# Designing a minibinder for a Corynebacterium RES domain-containing protein

The target is a RES domain-containing protein from Corynebacterium.

Target sequence: MGVEHFVNETEHLTRLRAQLLTGQAPTPLQLLTAWTRSGHPELLMPQERWIDLFNNAHMPTPDQPVNVYRGAHVDEWTYQHYGMSWTTSRQAAVIFARQRHEVRTVLTATAPVGAILVDCEAVYARARAQGLRLSTAEPEVIVDPLLITDVRQVPERSRTDRLGIESIINRRRIL

Starting binder sequence: QRRRWRFSPEVRPAYDQFDRRFDALIARALSDPGGSKEEFREALDRLWREAMRRLRRLARTDPDLARVLRAFGLLARR

In silico complex, binder last:
């Protein structure tokens, strides 16, 4: 990785770290921006540190259990070591899984109250309501993976979709 | 159980060292506001390259770390 690419990838995390070192509490948007704009946030700062920051920033979170999905490398399933970035959209997880790695799977779980550390849409919605121009956020949620215990694999397409559209069988190889 | 990635005992110190040195670079930059941004960026890039060399070296004998690095696109497929 070249100097320009890595420096750009870490710009927002560098600002966050500087803010923390000077004793300034980050806003939810500042913290989420550092997460979203880091190319490898869980590698660049330990999961435990991210979890503490999200918990202390009083991020918007759901108050009821939420079904969540993740397009993930199959090793996350095999070894039960999940990343923190999930989505409430099954279709988004399927698309993400197809675009990332040749050995991929879609994971699902019901995240209990407290397991979702950040409702990213809610953070962006607040910022837009305050006048900031932000793109439409994907339905991302950031979870503490140790607080979800019922992770399952799902097929990339529903069984009903396959049975209801049998003419698609000849397109199967593309998917 | 509290360990997120279930790495060998050598991997967690590598994360902690990188984390500490990242903060140390920033603390040094904050203490020298007239310092060169380019020198800071070069120092951060050197830190990253050294951290990645260390993690790749550890991944040769830690299959879980190798799988994580492959998942992030930071290690070639075997």
């Amino acid at each position: 990785m070249g100097v320009e690419h890595f420096v750009n990838e870490t710009e927002h995390l560098t600002r966050l770290r500087a803010q923390l070192l000077t004793g300034q509490a980050p806003t939810p948007l500042q913290l989420l921006t550092a997460w979203t704009r880091s190319g490898h946030p869980e590698l660049l700062m330990p999961q435990e540190r991210w979890i503490d920051l999200f918990n202390n920033a009083h991020m918007p979170t759901p108050d009821q259990p939420v079904n969540v999905y993740r397009g993930a490398h199959v090793d996350e399933w095999t070894y039960q070591h999940y990343g923190m970035s999930w989505t409430t959209s099954r279709q988004a997880a399927v698309i993400f899984a197809r675009q990332r790695h040749e050995v991929r799977t879609v994971l699902t779980a019901t995240a209990p109250v407290g397991a979702i550390l950040v409702d990213c849409e809610a953070v962006y919605a607040r910022a837009r309501a305050q006048g900031l121009r932000l793109s439409t956020a994907e339905p991302e949620v950031i979870v503490d993976p140790l607080l979800i215990t019922d992770v399952r694999q799902v097929p990339e397409r529903s069984r009903t979709d396959r049975l209801g559209i049998e003419s698609i069988i000849n397109r199967r190889r593309i998917l | 159980q509290r360990r997120r990635w279930r790495f060998s005992p050598e991997v967690r110190p590598a994360y902690d060292q990188f984390d500490r040195r990242f903060d140390a670079l920033i603390a040094r930059a904050l203490s020298d506001p007239g310092g060169s941004k380019e020198e800071f960026r070069e120092a951060l890039d050197r830190l990253w390259r050294e951290a990645m060399r260390r993690l790749r070296r550890l991944a040769r004998t830690d299959p879980d770390l190798a799988r994580v690095l492959r998942a992030f696109g930071l290690l070639a497929r075997r």

All structures and effects described here come from computation, and none from experiment.

## 1. R12E and D19E

Binder R12 forms a salt bridge with target E48, and D19 pairs with target R17 and R49. What happens if both become glutamate?

Prediction: The mutant binds far more weakly than the reference, the best design so far, which here is the starting binder. No reliable complex emerges. Placing a negative charge opposite E48 is a plausible cause, though the longer acid at 19 may contribute.

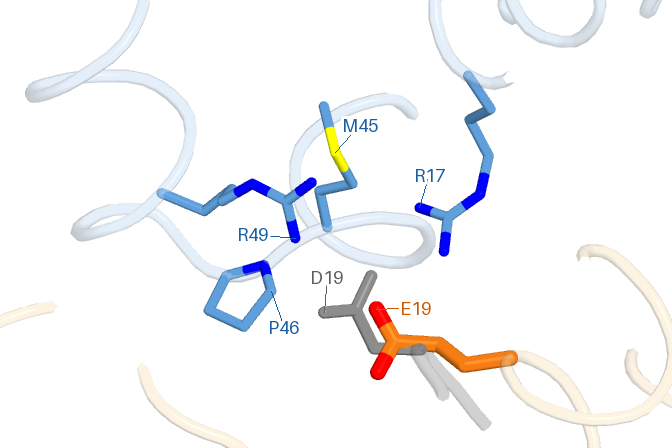
D19E near target R17, M45, P46 and R49, with the old side chain gray, the new one orange and target residues blue. Here and below, any dashes link polar atoms that lie close in one sampled model; the text goes by what most predictions agree on, which may be fewer bonds.

## 2. W5Y and L74Q

In the binder's loops, W5 rests against target Q47, while L74 grazes target H40 and L43. How do tyrosine and glutamine fare here?

Prediction: Binding is greatly reduced. Both new residues keep the same neighbors, but binder R67 loses its salt bridge to target D75 and hydrogen bond to Y79. The local contacts do not explain so large a drop.

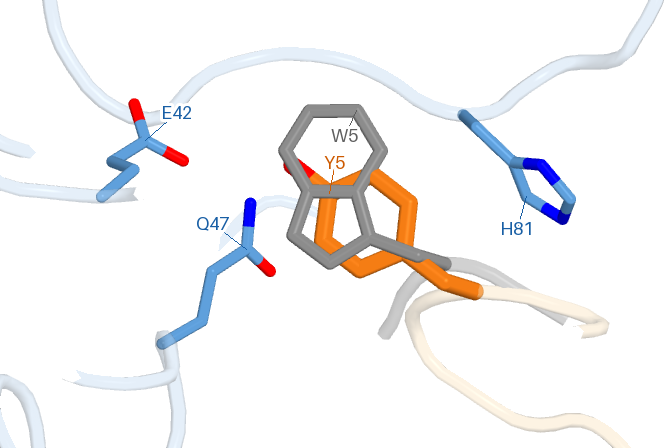
W5Y near target E42, Q47 and H81.

## 3. R4H, Y15F and D45N

Binder R4 bridges to target D144 and touches Q47, E48 and L146. Y15 meets target L43, and D45 meets target V3. What do these three changes do?

Prediction: Together they are very harmful, leaving the binder's placement uncertain. Histidine is shorter than arginine and mostly neutral, so it probably cannot sustain the D144 bridge, but the other changes may share the blame.

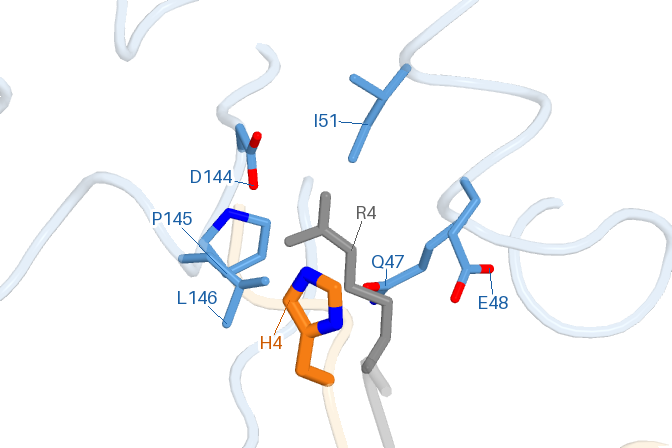
R4H, overlaid on the reference pose, near target Q47, E48, D144 and L146.

## 4. D23E and R67P

Binder D23 pairs with target R17 and R49. R67, in the third helix, bonds to target D75 and Y79. What follows from a longer acid and a proline?

Prediction: The pair is expected to hurt. E23 keeps both salt bridges, whereas P67 stays against D75 and Y79 without bonding to either. Proline is the likelier culprit, since it can also strain a helix.

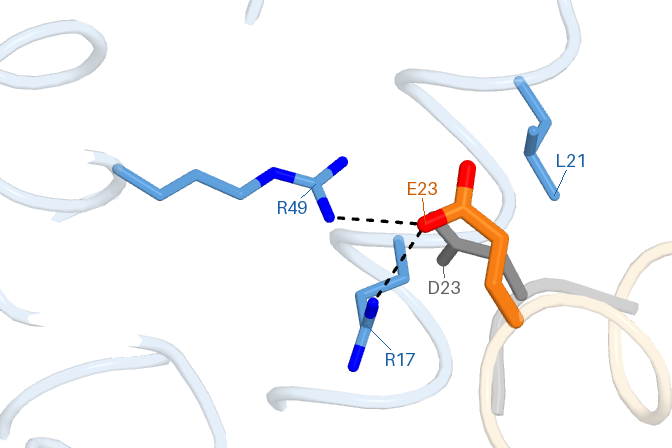
D23E near target R17, L21 and R49.

## 5. D45A, A51H and R78E

Binder D45 lies against target V3, while A51 and R78 have no lasting target contact. Does changing all three matter?

Prediction: Binding is improved, and this mutant becomes the reference. A45 still touches V3, and H51 adds a hydrogen bond to the backbone of target L43. E78 remains out of contact, and binder D23 loses its bridge to target R49. The new bond and the removal of a charge beside valine are both plausible benefits, but neither is tested alone.

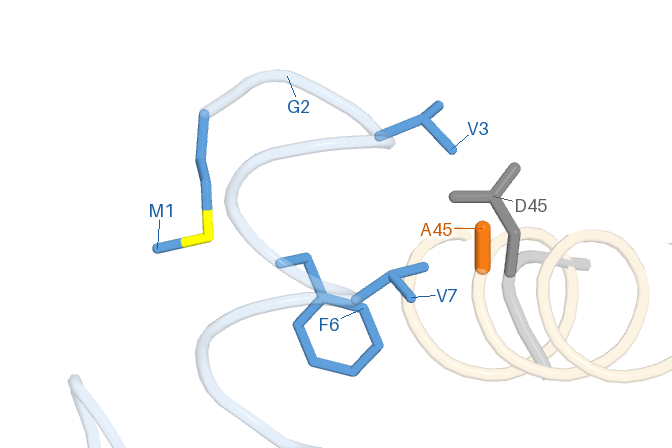
D45A near target M1, V3, F6 and V7.

## 6. R12E and W48V

Binder R12 pairs with target E48, and binder W48 covers target M1 and F6. What if one reverses its charge and the other shrinks?

Prediction: This mutant binds more weakly. The binder shifts, E12 has no steady partner, and V48 touches F6 and V7. A lost salt bridge and a smaller hydrophobic surface could each account for the decline.

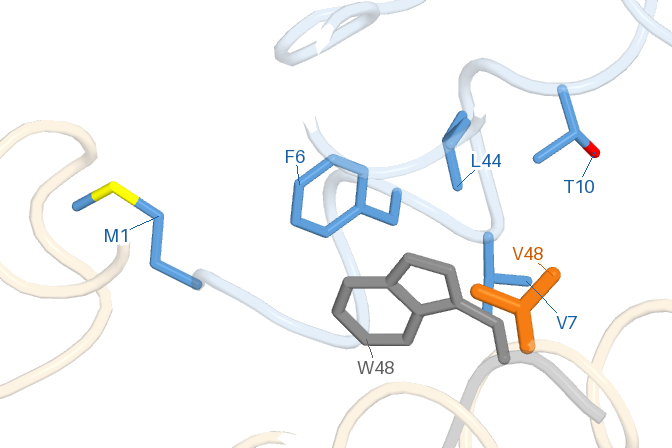
W48V near target M1, F6, V7, T10 and L44.

## 7. L30I, F40L and L74K

Binder L30, F40 and L74 contact target A18, T14 and H40, respectively. How does the interface respond to two hydrophobic swaps and a lysine?

Prediction: Binding is sharply reduced. I30 only brushes target A18 and T22, L40 loses T14, and K74 makes glancing contact with H40 and R100. Looser packing at all three sites is the likely cost, perhaps compounded by a positive charge near R100.

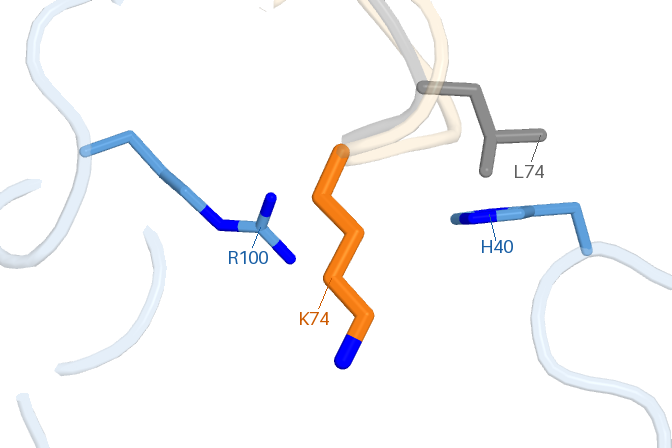
L74K near target H40 and R100, with the old binder overlaid on the new pose.

## 8. V68L and F72H

Binder V68 hardly reaches target L43, while F72 sits against target H40 and L43. What do a longer side chain and a more polar ring bring?

Prediction: The mutant binds more tightly and takes over as the reference. L68 now makes full contact with L43, and H72 keeps both neighbors while adding a hydrogen bond to H40. Better filling and the added bond may both contribute.

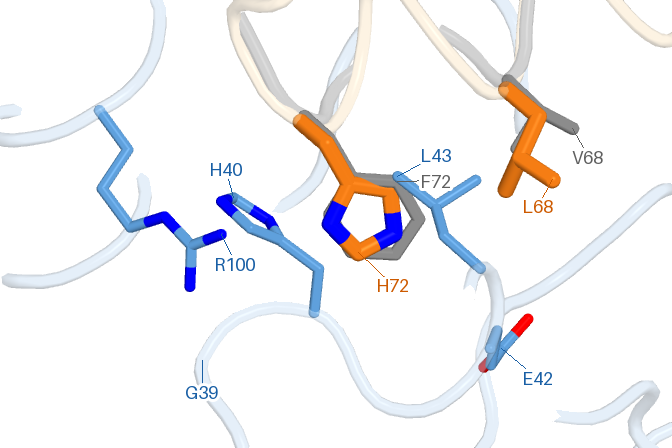
F72H and V68L near target H40, E42, L43 and R100.

## 9. R2Q, D23W and A27L

Binder R2 hydrogen-bonds to the backbone of target P145, L146 and I148. D23 bridges to target R17, and A27 skims target L21. What comes of changing all three?

Prediction: Binding is essentially unchanged, and the reference stays. Q2 loses its grip, but W23 lies against target R17, L20 and L21, and L27 settles against L21. New hydrophobic contact may offset the lost polar bonds.

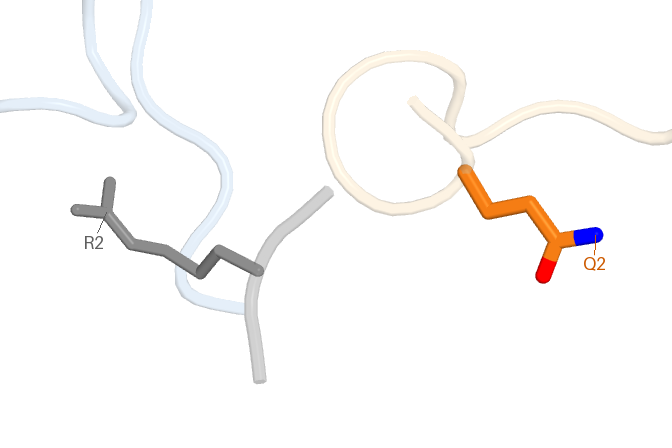
R2Q, with the old binder overlaid on the new pose and no target residue close enough to draw.

## 10. R12I, F18M and R67Q

Binder R12 pairs with target E48, F18 touches target L44, and R67 leans on target D75 and Y79. How do three uncharged replacements perform?

Prediction: They are very harmful, and no dependable pose is found. Losing two positive charges near target acids may matter, as may losing the ring against L44, but these effects cannot be separated.

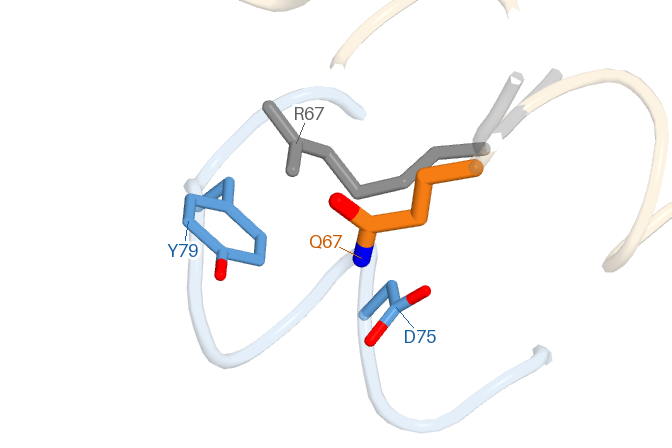
R67Q, overlaid on the reference pose, near target D75 and Y79.

## 11. R4K and L68M

Binder R4 bridges to target D144 and touches E48 and L146, while L68 contacts target L43. What happens when charge is kept at one site and hydrophobicity at the other?

Prediction: The changes are expected to hurt. K4 finds no stable contact, M68 only grazes target E42 and L43, and binder R2 loses backbone bonds to the target. Shape seems to count here as well as chemical class.

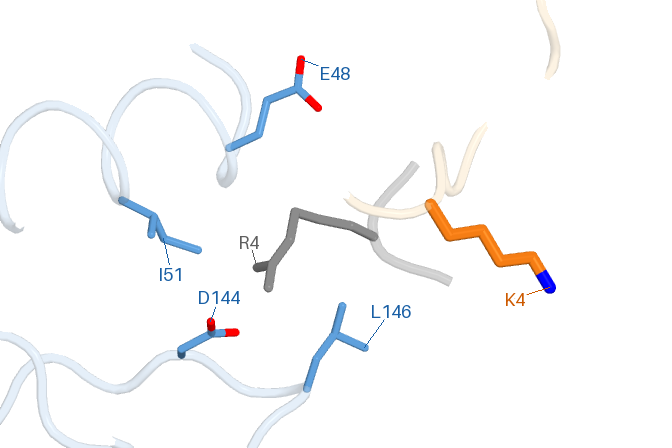
R4K near target E48, I51, D144 and L146.

## 12. R12H and R77F

Binder R12 and R77 form salt bridges with target E48 and E102, respectively. What is the effect of putting rings in their place?

Prediction: Binding is reduced. H12 touches target P46 instead of E48, and F77 has no lasting partner. The new contact apparently does not make up for the lost bridges.

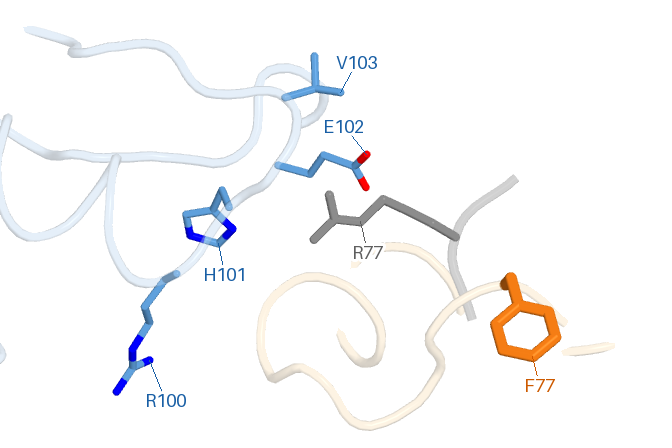
R77F near target R100, H101, E102 and V103.

## 13. K37E and R77P

Binder K37 has no steady target contact, while R77 pairs with target E102. How do a charge reversal and a loop proline fare?

Prediction: The mutant binds more weakly. Neither new residue holds the target. The E102 bridge disappears in both mutants at position 77, suggesting that it matters, although an indirect effect of E37 remains possible.

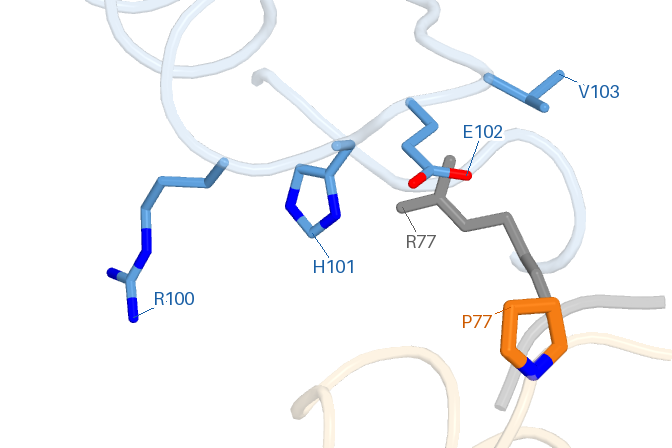
R77P near target R100, H101, E102 and V103.

## 14. R6N and D64A

Binder R6 lies against target H81 and hydrogen-bonds to it, while D64 just brushes the same residue. What if both are shortened?

Prediction: The pair is harmful. N6 scarcely reaches H81, A64 loses contact, and binder R2 again gives up backbone bonds to the target. The binder's N-terminal loop probably becomes less well anchored.

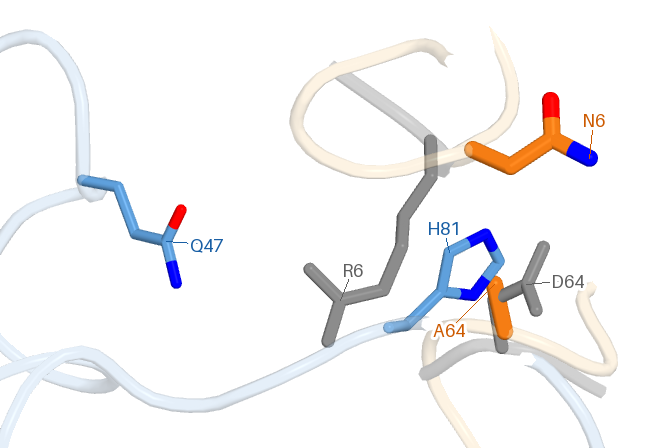
R6N and D64A near target Q47 and H81.

## 15. R2W, R12F and F22Q

Binder R2 holds the target backbone around L146, R12 pairs with target E48, and F22 nestles against target L13, T14 and R17. What results from two aromatic residues and a glutamine?

Prediction: Binding is far weaker, with no trustworthy pose. Since mutant 9 tolerates losing R2, the changes at 12 and 22 are stronger suspects, though the bulk of W2 could also interfere.

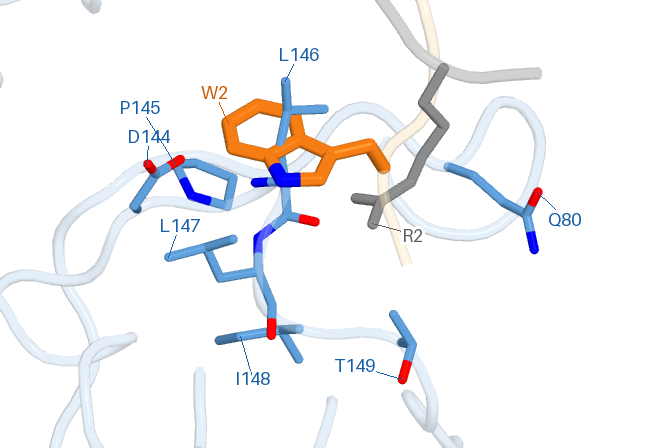
R2W, overlaid on the reference pose, near target Q80, P145, L146 and I148.

## The final design

Mutant 8 is the best overall and is predicted to bind far more tightly than the starting binder. It carries D45A, A51H, V68L, F72H and R78E.

Final binder sequence: QRRRWRFSPEVRPAYDQFDRRFDALIARALSDPGGSKEEFREALARLWREHMRRLRRLARTDPDLARLLRAHGLLARE

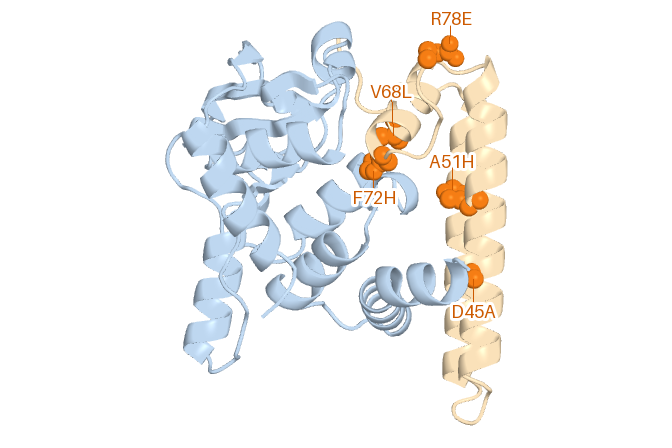
The final complex, with the target pale blue, the binder pale orange and side chains that differ from the start as orange spheres.

## What does this target want?

The predictions favor surrounding target L43 with hydrophobic side chains, supplied by binder Y15, M52, L68 and L69. Histidines at binder positions 51 and 72 add hydrogen bonds to the L43 backbone and to target H40. Elsewhere, the favored design uses bulky hydrophobic residues at 18, 22, 26, 40 and 48 against the target's first helix and L44, with a small alanine at 45 facing target V3.

They also favor arginines at binder positions 4, 12 and 77, opposite target D144, E48 and E102, and at 6 and 67, beside target H81 and D75. Binder D19 complements target R17 and R49. Positions 2, 23 and 27 look more adaptable, at least when changed together.

The predictions argue against replacing R12, substituting lysine for R4, shrinking F40 or W48, putting proline in the third helix, or making L74 polar. Every mutant combines changes, so the role of any single position remains an inference.